The target was a chemotaxis phosphatase CheX family protein from Anoxybacillus.

Target sequence: MTTATTLTHLLNSAIHSIKTVIPTGVEIEKPALYHASSIRSSLSVLIGMTGQIHGQLVIAGTNDLFAQISQLMYGMMLEGEMLESFTCELGNMIAGQLATHASSQQMMMDITPPTLLVGEANVKGFQKAIVVPVNIVEKGTLNMIVTLHHE

Starting binder sequence: NKKKNIKKQKKKILKLLDKWEKELKKRPSSKIMKRIIKDLKKVMKKLEKTGKIEIPQDFIDYVNDNSDTEDGQTGLKLIGLLRMFKRYLERV

This is the structural model for those sequences.
Amino acid sequence: MTTATTLTHLLNSAIHSIKTVIPTGVEIEKPALYHASSIRSSLSVLIGMTGQIHGQLVIAGTNDLFAQISQLMYGMMLEGEMLESFTCELGNMIAGQLATHASSQQMMMDITPPTLLVGEANVKGFQKAIVVPVNIVEKGTLNMIVTLHHE
Amino acid sequence: NKKKNIKKQKKKILKLLDKWEKELKKRPSSKIMKRIIKDLKKVMKKLEKTGKIEIPQDFIDYVNDNSDTEDGQTGLKLIGLLRMFKRYLERV
Repeated sequence: MTTATTLTHLLNSAIHSIKTVIPTGVEIEKPALYHASSIRSSLSVLIGMTGQIHGQLVIAGTNDLFAQISQLMYGMMLEGEMLESFTCELGNMIAGQLATHASSQQMMMDITPPTLLVGEANVKGFQKAIVVPVNIVEKGTLNMIVTLHHE
Repeated sequence: NKKKNIKKQKKKILKLLDKWEKELKKRPSSKIMKRIIKDLKKVMKKLEKTGKIEIPQDFIDYVNDNSDTEDGQTGLKLIGLLRMFKRYLERV
């Protein structure tokens, strides 16, 4: 399986996963190459992928957007440390569904515990990444960022 | 004062879970929904007594086994919510 084919399957699995976890109000926008070396957000969760695939999944957005998502999913407008815990669990849920869907596509992977990035920060270290903008209808855009590594 | 803050957060979480239980009870009764409500009550009682969220593995398995149903998907959402609250309470 080529690197390009693997990335396409991974992106399809990631898109399937986020639509499953956030089942309403999600519109997937056109994926694009992200050449910038940073992610500008106020809250992000990073999850590593290991096994047959080596890479990272990042879900980045504003605190308000994650709070709006918590309202959509649970009827609760979360804030503070509880919103941070929600964002970690949202990342775990998306990564878990991604791993399950990838397994059904014969792509076996493990996911790491999530790393939460709190506050406005530029996350550096990405050489190249695919950004999938995820529009939460009338609420804002969440960025799903997928990278693959060759050691 | 950390002890007071933890007690306050436990109470807040119990209030939120009680709200969820009440909303679930408004839906038509089913075998799956009865089980979801029963296990949610168990988790709430344990949380009140111990300050900890313990999600029974047999409840997780039951919900996964029924994930193709609307009520099973509700159970998956509840498990996610409980895991989020568990993560929150375990912060140091």

All structures and shifts in binding described here were computed, and none was confirmed by measurement.

## Mutant 1: position 9

Valine in place of Gln9, a first-helix residue that grazed target Met82, rendered the binder more potent in the prediction. Val9 also only grazed Met82, but binder Lys12 now lay against target Met76, Leu78 and Met82, while binder Leu16 and Met84 lost Met76 and Leu78, respectively. The benefit was probably indirect. This mutant became the parent, the design on which further changes were made.

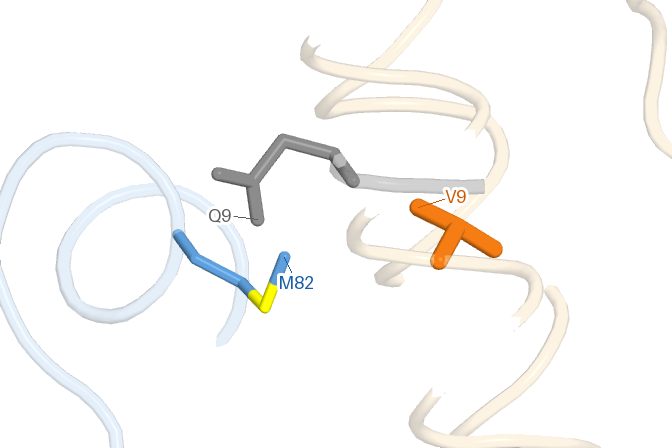
Valine in place of Gln9 near target Met82, with the old binder overlaid on the new pose; old side chains are gray, new ones orange and target residues blue. In every panel, a dashed line is a polar contact in that particular model; the text goes by what most predictions agree on, which may be fewer bonds.

## Mutant 2: positions 83 and 88

Tyrosine in place of Arg83 accompanied lysine in place of Tyr88, both in the fourth helix. Arg83 had touched target Glu89, and Tyr88 had rested on Glu81 and Met82. The pair likely made a far looser binder than the parent. No reliable binding arrangement emerged, so neither change could be singled out.

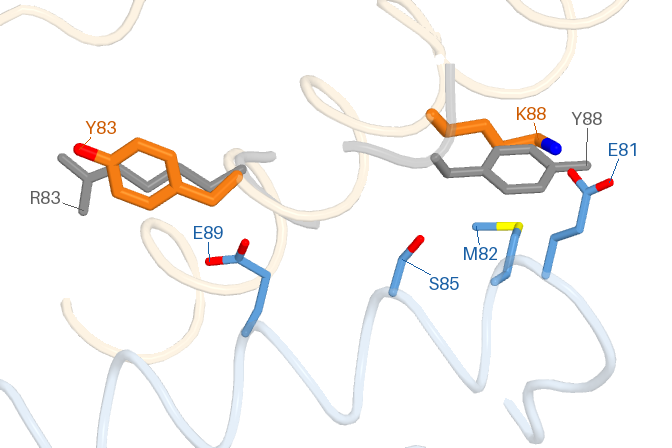
Tyrosine in place of Arg83 and lysine in place of Tyr88, with target Glu81, Met82, Ser85 and Glu89.

## Mutant 3: positions 12 and 88

Leucine in place of Lys12, which had spanned target Met76, Leu78 and Met82, came with tryptophan in place of Tyr88, the partner of Glu81 and Met82. Predicted binding worsened. Trp88 kept those partners and binder Lys77 gained target Thr20 and Val21, but Leu12 missed Leu78. Either the shorter reach at 12 or the bulk at 88 may have been responsible.

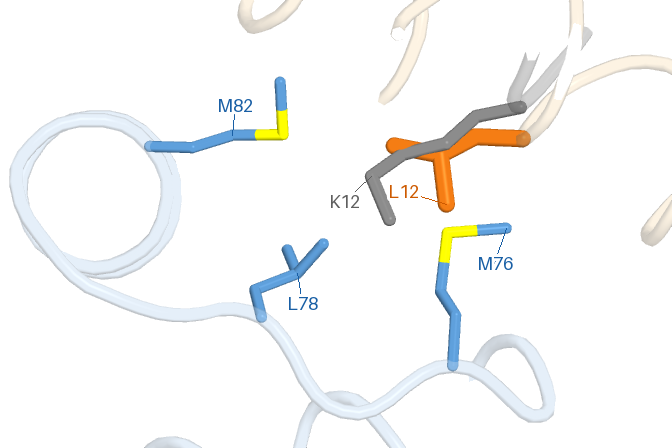
Leucine in place of Lys12, with target Met76, Leu78 and Met82.

## Mutant 4: positions 8 and 87

Isoleucine in place of Lys8, which skimmed target Met82, was joined by glutamate in place of Arg87, which lay on Ser85 and Cys88 and formed a salt bridge with Glu89. Computed affinity was much lower than the parent's. The bridge vanished, the binder shifted, and neither Ile8 nor Lys12 held the target. Repulsion between the new glutamate and target Glu89 plausibly contributed.

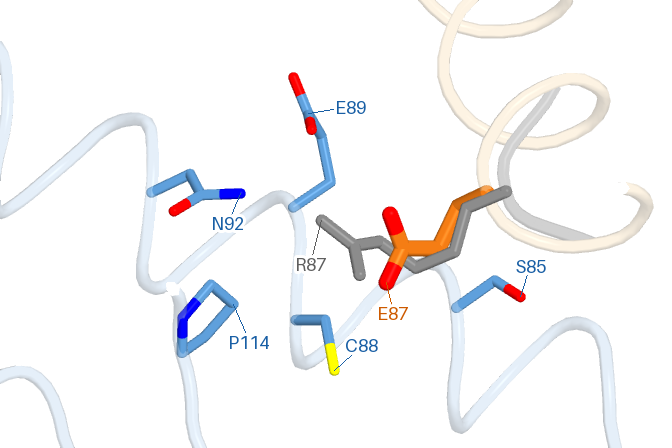
Glutamate in place of Arg87, with target Ser85, Cys88 and Glu89 among the residues drawn.

## Mutant 5: positions 8 and 91

Alanine in place of Lys8, at the fringe of target Met82, was combined with phenylalanine in place of Arg91, a loop residue salt-bridged to Glu81. The modeled interface became weaker. Ala8 still brushed Met82, whereas Phe91 found no lasting partner. Loss of the charge pair was a possible cause, although it was not tested separately.

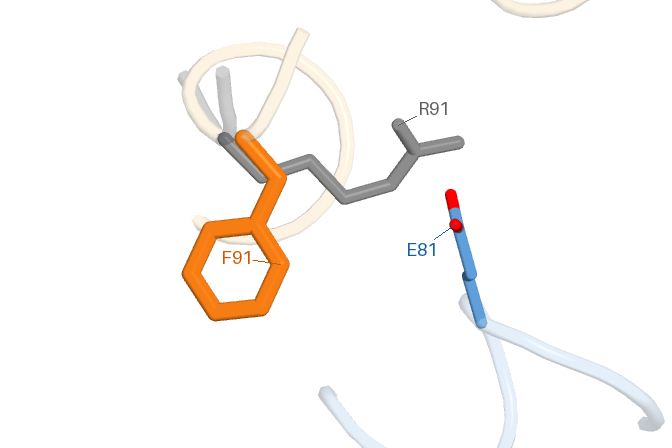
Phenylalanine in place of Arg91, with target Glu81.

## Mutant 6: positions 84 and 85

Tryptophan in place of Met84 came with isoleucine in place of Phe85. Met84 had nestled among target Met82, Ser85, Phe86 and Glu89, and Phe85 had touched Met82. When these changes were modeled, the complex was greatly destabilized. The binder could not be placed with confidence; crowding by tryptophan or loss of the neighboring ring might explain this.

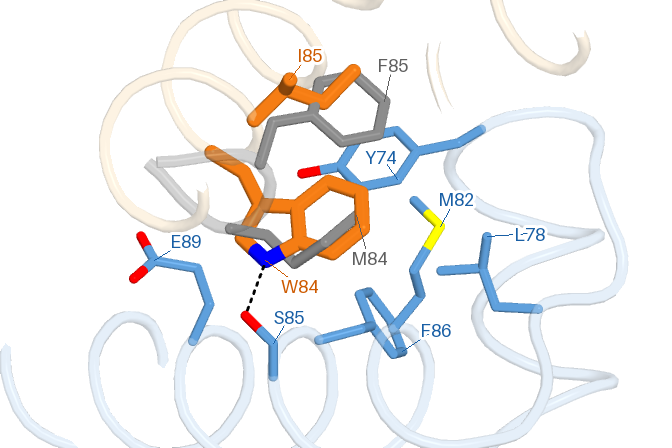
Tryptophan in place of Met84 and isoleucine in place of Phe85, with target residues including Met82 and Phe86.

## Mutant 7: position 88, leucine

Leucine in place of Tyr88, whose ring lay on target Glu81 and Met82, rendered the binder far less potent in the prediction. Leu88 retained both partners, but binder Lys12 lost Met76 and Leu78, and Met84 lost Met82. New contacts from binder Leu16 and Trp20 did not compensate. A flat ring may have supported the surrounding packing better than a branched chain.

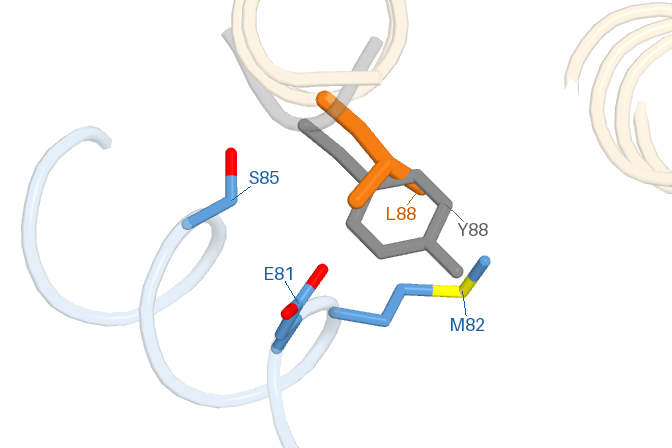
Leucine in place of Tyr88, with target Glu81, Met82 and Ser85.

## Mutant 8: position 80

Alanine in place of Gly80, a fourth-helix residue in marginal contact with target Tyr74, Glu89 and Met93, likely made the binder looser. The added methyl group pressed on Met93. Alanine usually suits a helix better than glycine, so the loss suggested little spare room where the proteins met.

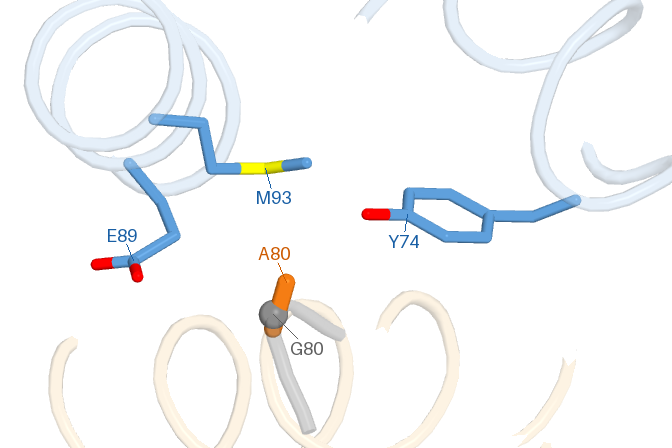
Alanine in place of Gly80, with target Tyr74, Glu89 and Met93.

## Mutant 9: positions 81 and 87

Tyrosine in place of Leu81 was paired with glycine in place of Arg87, the salt-bridge partner of target Glu89. Leu81 had packed against target Tyr74 and Met76, its backbone hydrogen-bonded to Tyr74. Predicted binding worsened sharply. No dependable complex was obtained, perhaps because the ring fitted poorly, or because glycine removed a charge and loosened the helix.

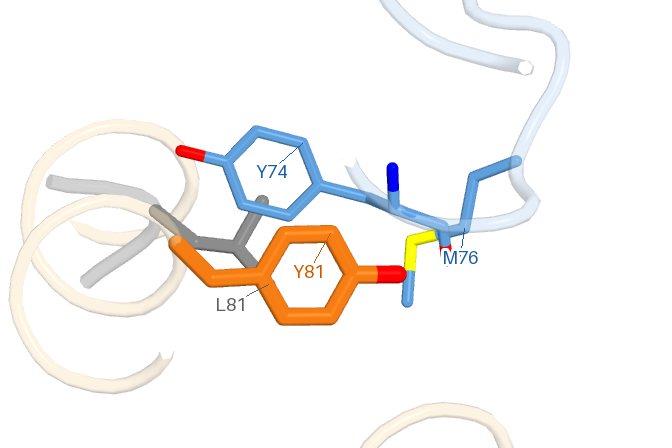
Tyrosine in place of Leu81, overlaid on the parent's pose, with target Tyr74 and Met76.

## Mutant 10: positions 9 and 88

Isoleucine in place of Val9, which grazed target Met82, accompanied phenylalanine in place of Tyr88, which met Glu81 and Met82. Computed affinity was lower than the parent's. Phe88 preserved that packing, but Ile9 made no steady contact and binder Lys12 left the target. Either the larger residue at 9 or the missing hydroxyl could have mattered.

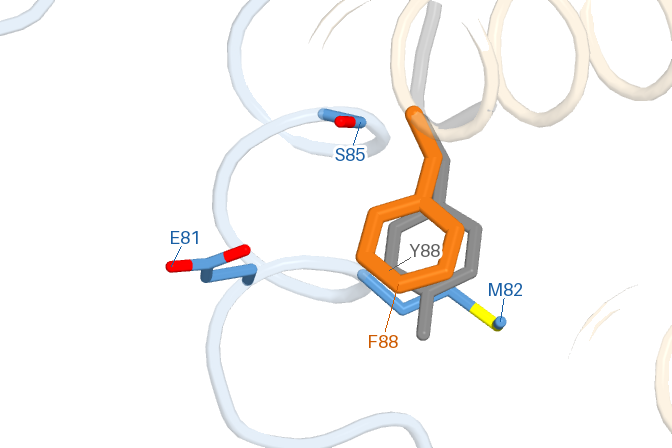
Phenylalanine in place of Tyr88, with target Glu81, Met82 and Ser85.

## Mutant 11: position 84, phenylalanine

With phenylalanine in place of Met84, which sat among target Met82, Ser85, Phe86 and Glu89, the modeled interface became much weaker. Phe84 kept all these neighbors and added Leu78, while binder Phe85 gained Met76. The contacts did not explain the loss.

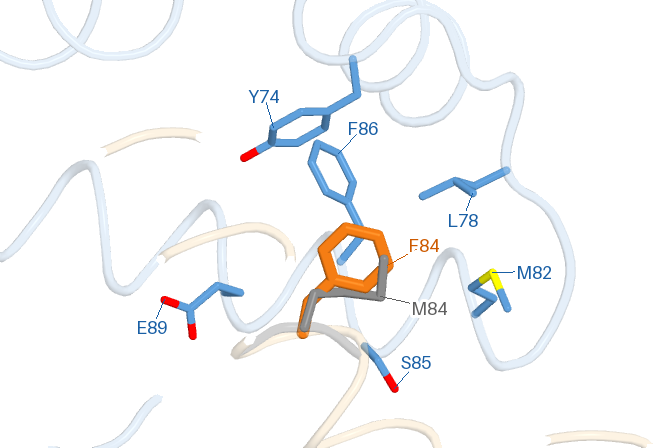
Phenylalanine in place of Met84, with target residues including Leu78, Met82 and Phe86.

## Mutant 12: position 84, leucine

When leucine in place of Met84 was modeled, at that same site beside target Met82, Ser85, Phe86 and Glu89, the complex was strongly destabilized. Leu84 gained Tyr74 and Leu78 but gave up Met82 and Ser85, and binder Lys12 lost Met76 and Leu78. Hydrophobic character alone was apparently insufficient here.

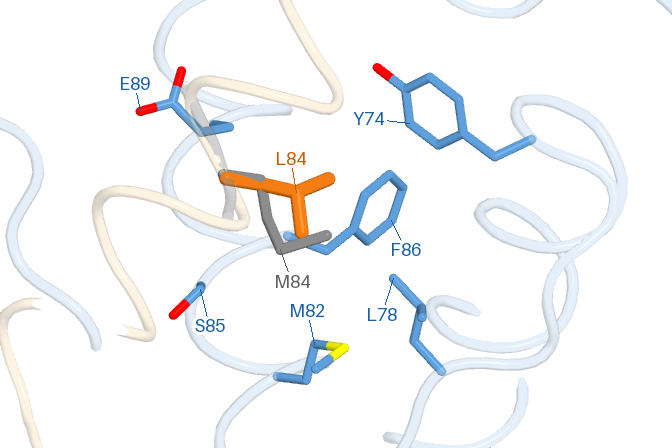
Leucine in place of Met84, with target residues including Tyr74, Leu78 and Phe86.

## Mutant 13: position 88, methionine

Methionine in place of Tyr88, the ring against target Glu81 and Met82, rendered the binder much less potent in the prediction. Met88 kept both contacts and its backbone hydrogen-bonded to target Ser85, yet binder Met84 slipped off Met82 and Glu89. As with leucine, removing the ring seemed to unsettle nearby packing.

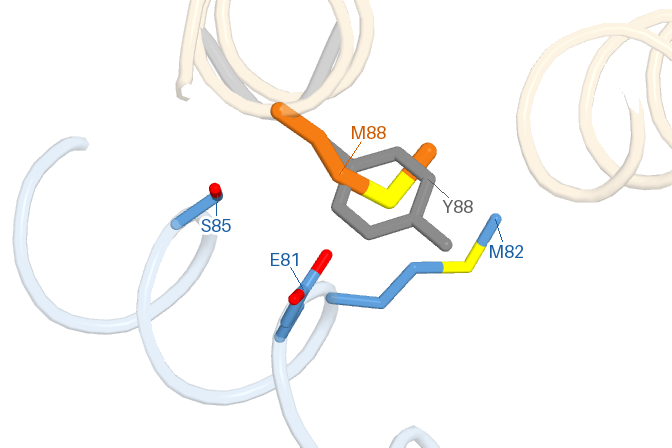
Methionine in place of Tyr88, with target Glu81, Met82 and Ser85.

## Mutant 14: positions 12 and 87

Valine in place of Lys12, which reached target Met76, Leu78 and Met82, came with histidine in place of Arg87, which paired with Glu89. Together they likely made a far looser binder. Val12 reached only Met76, and His87 hydrogen-bonded to target Ser85 but formed no salt bridge. Shorter reach and lost positive charge at either position may have contributed.

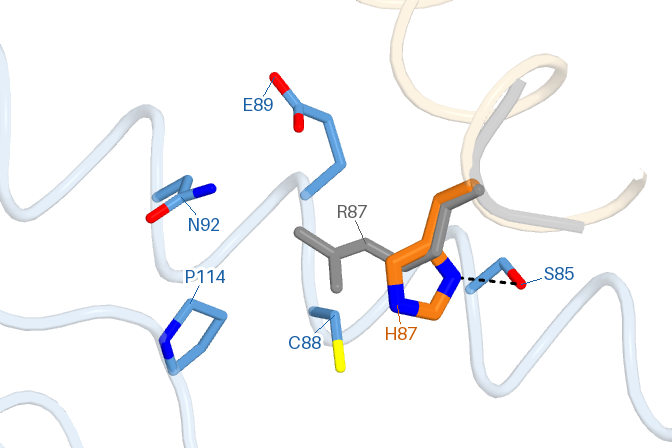
Histidine in place of Arg87, with target Ser85, Cys88 and Glu89 among the residues drawn.

## Mutant 15: positions 81 and 87

Glutamine in place of Leu81, which rested on target Tyr74 and Met76, was combined with lysine in place of Arg87, the partner of Glu89. Predicted binding deteriorated greatly. No trustworthy arrangement was found even with the charge at 87 conserved. A polar amide may have suited the greasy patch poorly, or lysine may have failed to mimic arginine.

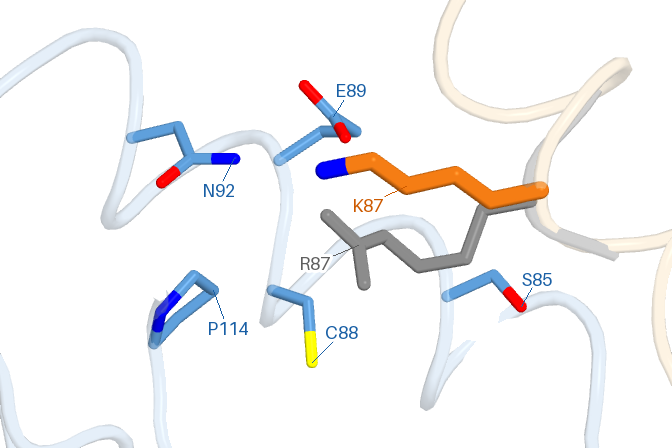
Lysine in place of Arg87, overlaid on the parent's pose, with target residues including Ser85, Cys88 and Glu89.

## Mutant 16: positions 20 and 84

Tyrosine in place of Trp20, a first-helix residue without steady target contact in the parent, accompanied phenylalanine in place of Met84, the neighbor of target Met82, Ser85, Phe86 and Glu89. Computed affinity was higher than the parent's, and both changes were kept.

Phe84 extended the old packing to target Tyr74 and Leu78. Binder Lys12 formed a salt bridge with Glu79, Leu16 regained Met76, and Lys19 hydrogen-bonded to the backbone of Gly75, although Arg87 left Ser85 and Cys88. Tyr20 had no steady contact, yet phenylalanine without it had fared far worse. The smaller ring at 20 may have let the helices settle around Phe84; it was never tested alone.

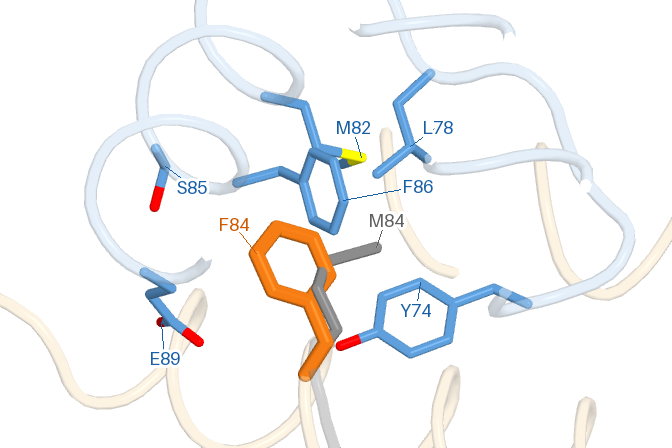
Phenylalanine in place of Met84, with the old binder overlaid on the new pose and target Tyr74, Leu78, Met82, Ser85, Phe86 and Glu89.

## The final design

Mutant 16, carrying Val9, Tyr20 and Phe84, was the best overall. Its interface was modeled with confidence, and it was predicted to bind far better than the starting design.

Final binder sequence: NKKKNIKKVKKKILKLLDKYEKELKKRPSSKIMKRIIKDLKKVMKKLEKTGKIEIPQDFIDYVNDNSDTEDGQTGLKLIGLLRFFKRYLERV

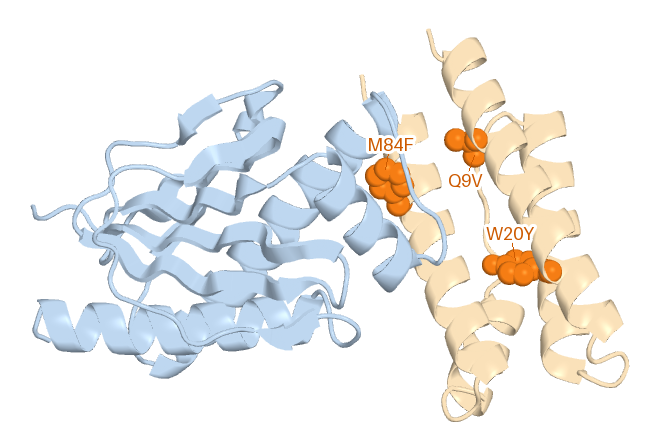
The final complex, with the target pale blue, the binder pale orange and the side chains differing from the start as orange spheres.

The predictions favored hydrophobic packing against target Tyr74, Met76, Leu78, Met82 and Phe86, supplied by binder Leu16, Leu81, Phe85 and especially position 84. There, phenylalanine was favored alongside Tyr20 but not Trp20. Around this core, the best model placed long, positive side chains against target glutamates: Lys8 with Glu81, Lys12 with Glu79 and Arg87 with Glu89. The evidence for these was less direct, since they were only ever replaced alongside another change.

The predictions also favored valine at 9, glycine at 80 and tyrosine at 88, whose ring lay on target Met82 and which hydrogen-bonded to Glu81 in the final model. They argued against leucine at 84, nonaromatic residues at 88, added bulk at 80 and, more tentatively, giving up the positive charges facing the target's glutamates.